Nanobody edits against a Clostridiaceae DUF1508 domain-containing protein

Target sequence: MAFFQVKLNPSGRFYFVFCHQEDFSMVSRSYADRAQLEESIVQLRKFSDLYEIIDRHPPAFYPCFLIHKECSGQVFFQAYGLKGDLIMTSMPFHTLAECQKAIAALKQRAKDSKVQDLT

Starting nanobody, numbered sequentially rather than by an antibody scheme: DVQLQESGGGSVQAGGSLTLSCTASGLEFGLATMGWYRQAPGKERELIATIRYNGKTYYKDSVQGRFIITRDNTGDNTKSTVTLQMNRLKPEDTAVYYCNTFDQGSGRFTWGQGTRVTVSS

All structures and binding changes here are a model's predictions, not experimental observations.

Round 1. Predicted affinity following F102L and Q104E, with the starting design as the current lead, decreases sharply. In the lead's CDR3, F102 rests against target F76, T89 and P92, while Q104 hydrogen-bonds to the target backbone at S25 and T89 and contacts V27, S90 and M91. The variant cannot be placed reliably. Losing the ring or replacing a hydrogen-bond donor with a negative charge could each be responsible.

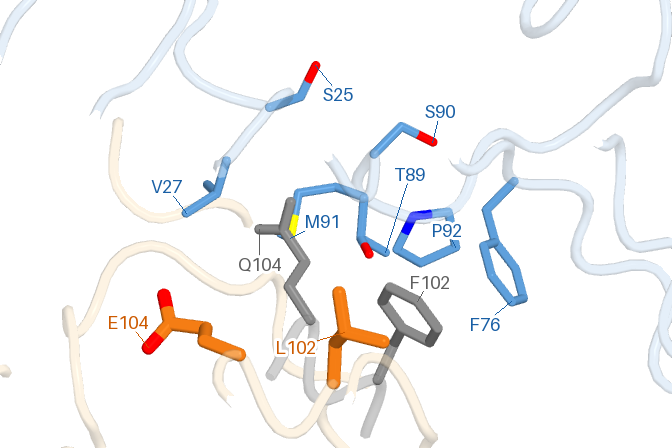
Q104E and F102L near target S25, V27, F76, T89 and P92, with old side chains gray, new ones orange and target residues blue. Each close-up shows one of several predicted models, with close polar atoms joined by dashes; the description keeps to bonds found in a majority of the models.

Round 2. Swapped into the current lead, L31K and N100H severely impair modelled binding. L31 in CDR1 lies against target V27, and N100 in CDR3 only grazes target Q74. No dependable bound structure emerges. Lysine may be unwelcome beside a valine and near target K7, but its effect cannot be separated from the histidine's.

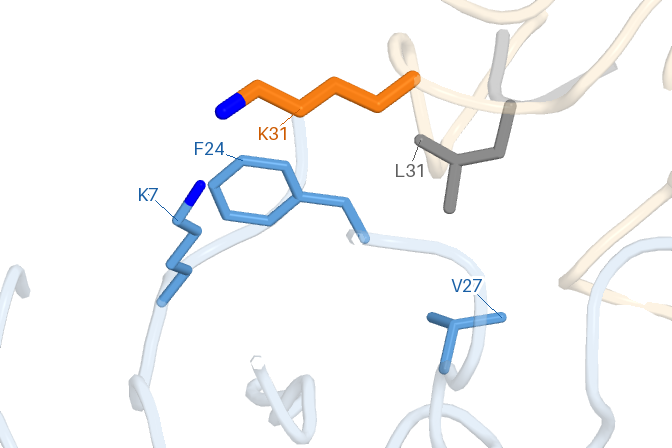
L31K with target K7, F24 and V27.

Round 3. What F109T does to predicted binding, relative to the current lead, is reduce it. The CDR3 phenylalanine spans target E70, Q74, F76 and P92, and without it the binder's placement becomes uncertain. Threonine is probably too short and polar to cover that surface.

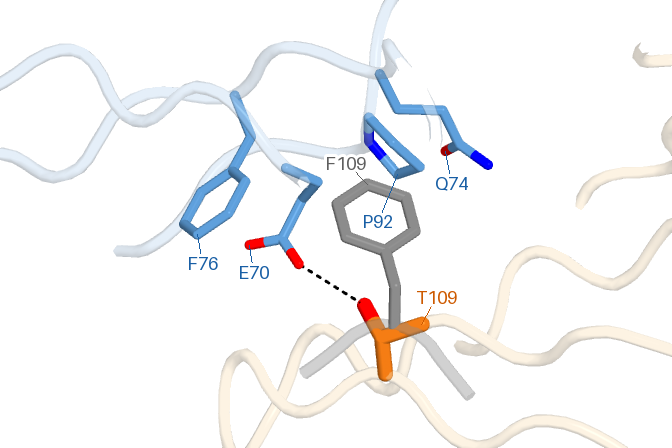
F109T with target E70, Q74, F76 and P92.

Round 4. Computed affinity following F29S and F109M, measured against the current lead's prediction, decreases. The edits remove the CDR1 ring that meets target N9 and S30, along with the CDR3 ring tested in round 3. Again the model settles on no clear arrangement. Flexible methionine may be a poor substitute for a flat ring, though the serine could also contribute.

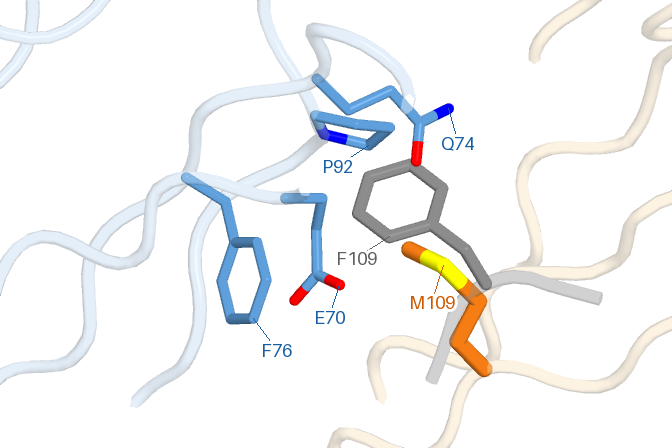
F109M with target E70, Q74, F76 and P92.

Round 5. Introduced into the current lead, F29N and D103E boost predicted binding. Binder residue 29 trades target N9 and S30 for Y15, while CDR3 residue 103 makes no lasting contact before or after. Elsewhere, binder Y53 gains a hydrogen bond to target D23, binder T78 reaches target P10, and Q104 now bonds to target T89 through its own backbone rather than to that residue's backbone. The binder may sit slightly differently, but neither edit can be credited alone. Both carry forward.

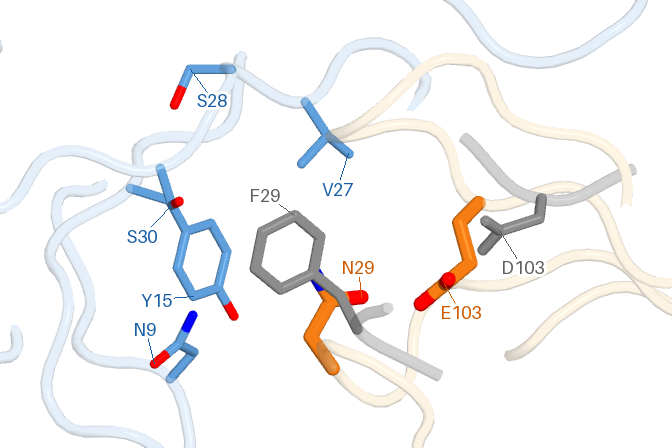
F29N and D103E with target N9, Y15, V27, S28 and S30.

Round 6. The E28Y, Q104H variant is expected to bind far more weakly than the current lead. E28 in CDR1 merely brushes target N9 and P10, whereas Q104 sits among target V27, S90 and M91 and hydrogen-bonds to S25 and T89. The variant has no trustworthy placement. Its extensive contacts make position 104 the likelier cause, though the tyrosine is not tested separately.

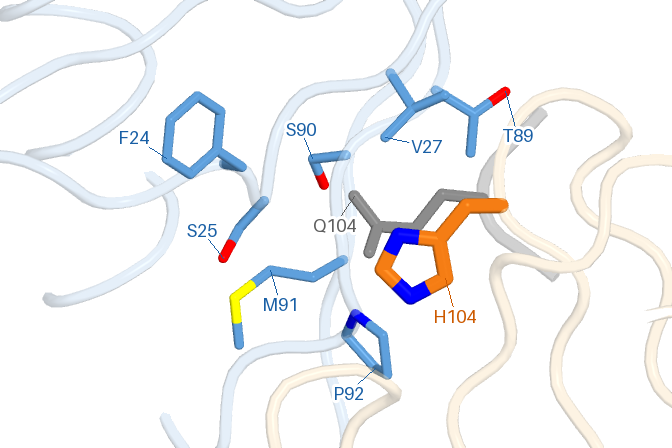
Q104H with target S25, V27, T89, S90 and M91.

Round 7. Predicted affinity following L31Y, with the current lead as reference, increases. Leucine reached only target V27. Tyrosine keeps that contact, extends across target Y15, V17 and F24, and hydrogen-bonds to K7. The ring appears to fill a hydrophobic patch that leucine left partly uncovered, with a hydroxyl suited to its polar edge. The edit carries forward.

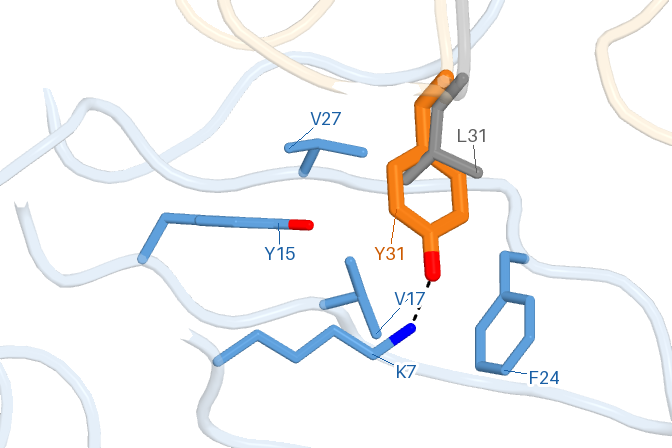
L31Y with target K7, Y15, V17, F24 and V27.

Round 8. Swapped into the current lead, F102I impairs computed binding. Phenylalanine here contacts target F76, T89, M91 and P92, but isoleucine retains only P92. New backbone hydrogen bonds from binder Q104 and G105 to target T89 do not compensate. Hydrophobicity alone seems insufficient without the ring's reach.

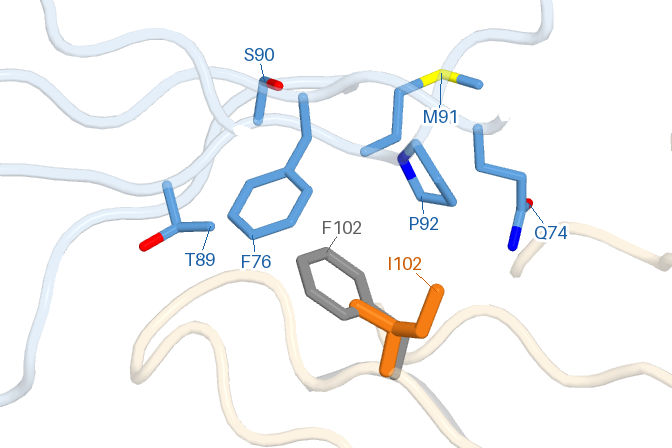
F102I with target F76, T89, M91 and P92.

Round 9. What T33V and G105A do to predicted binding, relative to the current lead, is improve it greatly. Residue 33 in CDR1 lies against target P92 both before and after. Residue 105 in CDR3 still skims target S28, R29 and L86, but no longer V27 or T89. Binder Y37 loses a hydrogen bond to target S72, Q104 leaves target M91, and F109 leaves target F76, so the contacts do not explain the gain. Valine may suit proline's nonpolar ring better, and alanine may steady the loop. Both edits carry forward.

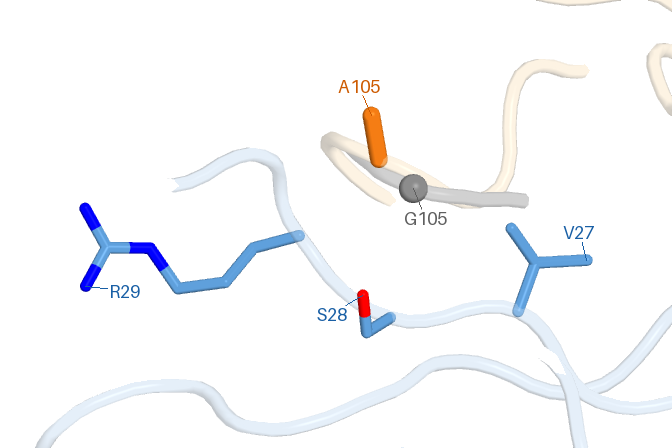
G105A with target V27, S28 and R29.

Round 10. Modelled affinity following F102T falls far below that of the current lead. Like isoleucine, threonine keeps target P92 but loses F76 and T89. Binder Y31 also leaves target F24, L47 leaves target Q74, and R52 exchanges its salt bridge with target D23 for hydrogen bonds to the backbone of E22 and D23. A small polar residue here apparently unsettles much of the interface.

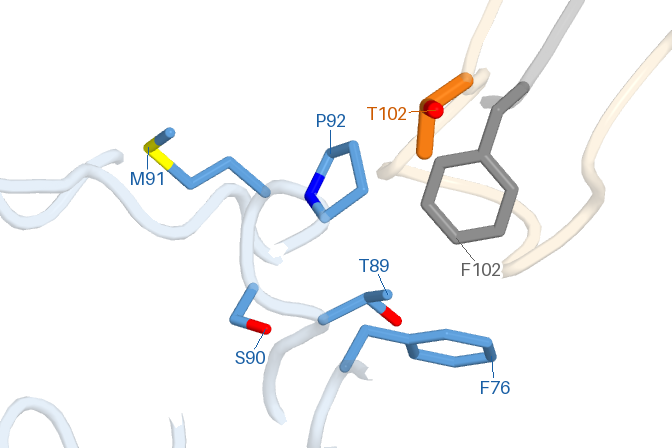
F102T with target F76, T89 and P92.

Round 11. Placed in the current lead's CDR2, Y53V and Y58W impair predicted binding. Y53 hydrogen-bonds to target D23 and the F24 backbone and leans against F24, whereas valine holds no contact. Tryptophan at 58 meets target H94 just as tyrosine did. The salt bridge between binder R52 and target D23 also disappears. The loss of Y53's ring and hydroxyl is the more plausible cause, though it is not isolated.

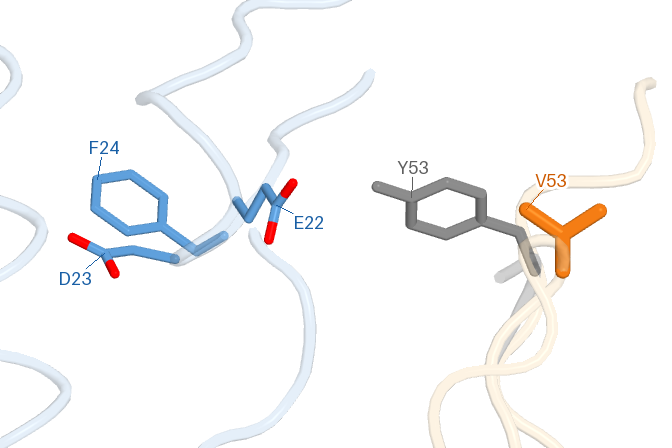
Y53V with target E22, D23 and F24.

Round 12. What A105Y does to computed binding, relative to the current lead, is reduce it. Tyrosine, like alanine, makes only glancing contact with target S28, R29 and L86. The added bulk finds no new partner, and the contacts give no clear reason for the decline.

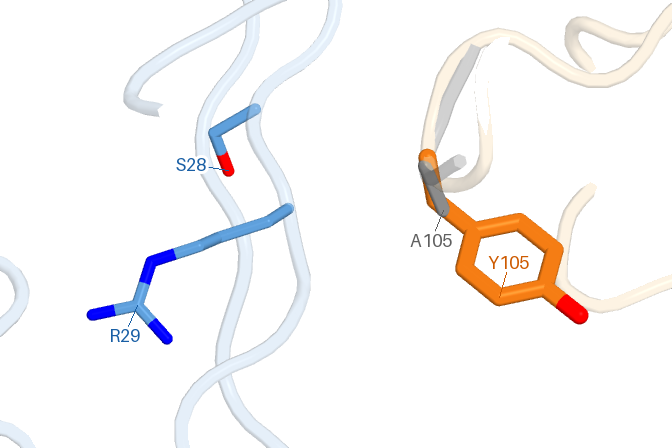
A105Y with target S28 and R29.

Round 13. Predicted affinity following R52S and A105P, with the current lead as reference, decreases steeply. R52 in CDR2 forms a salt bridge with target D23 and lies along M91, and serine does neither. Binder Y53 loses its bond to D23 as well. Proline actually adds contact, settling against target V27, S28 and R29 with a backbone hydrogen bond to T89. Losing the hold on D23 probably outweighs this, although proline could also strain the loop.

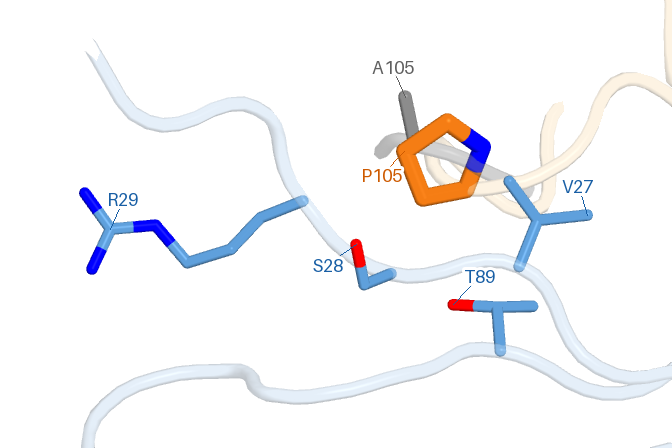
A105P with target V27, S28, R29 and T89.

Round 14. Swapped into the current lead, Y31E and F102Y heavily impair modelled binding. E31 forms a salt bridge with target K7, hydrogen-bonds to Y15 and stays near V17 and V27, but gives up F24. Y102 keeps target F76 and P92, exchanges T89 for M91 and hydrogen-bonds to the S90 backbone. Binder V33 loses target P92, and the R52 salt bridge breaks. The new polar contacts may not repay the cost of burying a charge and a hydroxyl, and either edit could dominate.

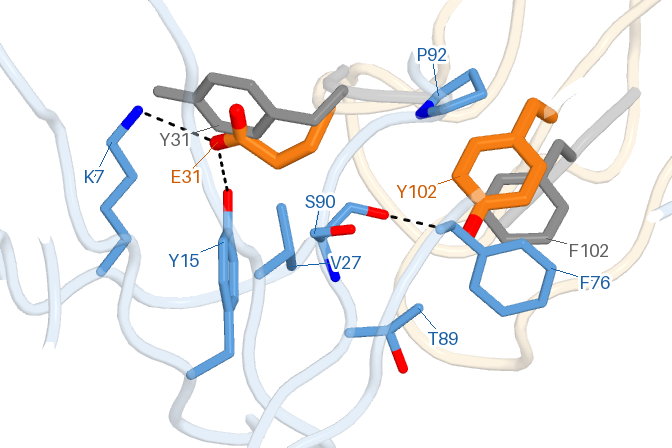
Y31E and F102Y with target K7, Y15, V27, F76, T89, S90 and P92.

Round 15. The Q104P variant has reduced predicted binding relative to the current lead. Proline preserves the contact with target V27 and the backbone hydrogen bond to T89, but otherwise shifts from T89 to M91. Despite some gains elsewhere, binder V33 leaves target P92 and Y53 loses its bond to target D23. The rigid residue may alter how the neighbouring loops meet the target.

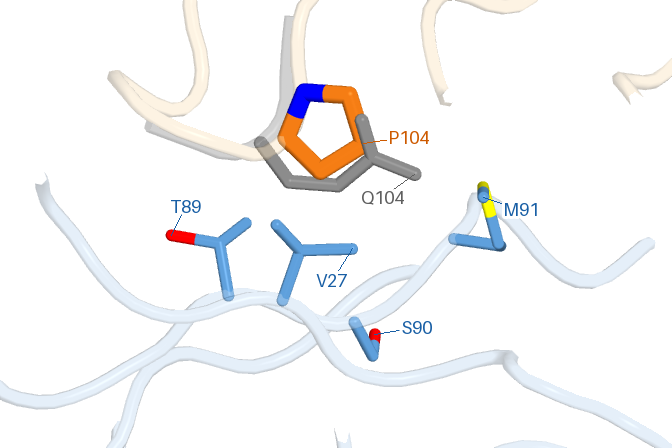
Q104P with target V27, T89, S90 and M91.

Round 16. Expected affinity following T57A, with the current lead as reference, is maintained. Neither side chain at this CDR2 position stays in contact with the target, which fits the neutral result. The edit is not kept.

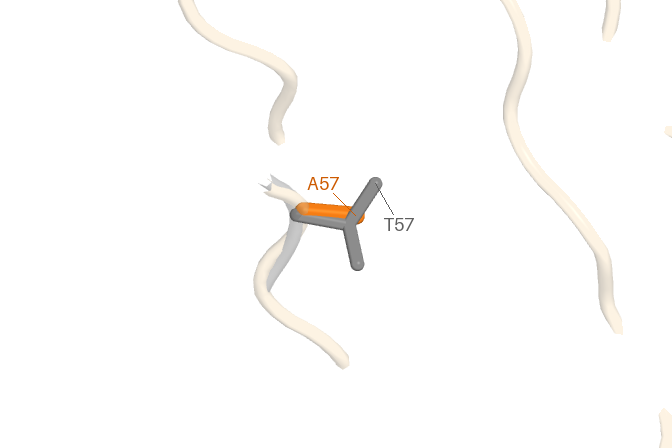
T57A, with no target residue close enough to be drawn.

The best design is the round 9 variant, carrying F29N, L31Y, T33V, D103E and G105A. It has a confidently modelled interface and is predicted to bind far better than the start.

Final sequence: DVQLQESGGGSVQAGGSLTLSCTASGLENGYAVMGWYRQAPGKERELIATIRYNGKTYYKDSVQGRFIITRDNTGDNTKSTVTLQMNRLKPEDTAVYYCNTFEQASGRFTWGQGTRVTVSS

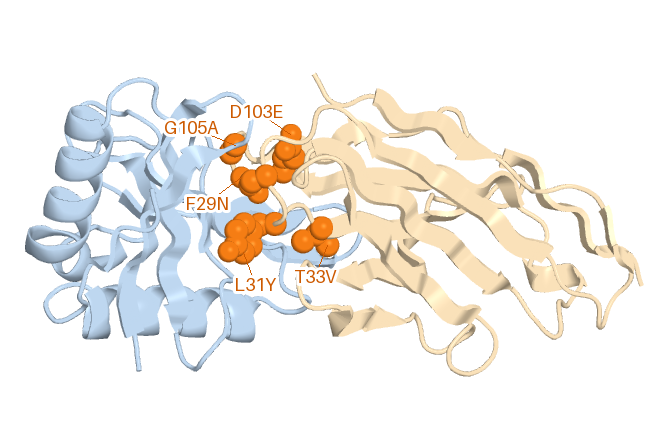
The final complex, with the target pale blue, the binder pale orange and side chains that differ from the start as orange spheres.

The predictions favor aromatic coverage of two target patches. Binder Y31 covers target Y15, V17, F24 and V27 while bonding to K7, and binder F102 covers target F76, T89 and P92. Smaller residues at 102 fare worse, as do the paired variants with a charge at 31 or tyrosine at 102. In CDR2, the predictions favor a long positive side chain at 52 and a hydrogen-bonding ring at 53, both engaging target D23.

They also favor keeping binder Q104 beside target V27 and T89, and keeping F109, although its final contact is limited to target E70. Small nonpolar V33 and A105 are supported as a pair, as are N29 and E103. Avoid bulk at 105, proline at 104 and threonine at 109, and do not assume that a new salt bridge or hydrogen bond will make up for lost ring contacts.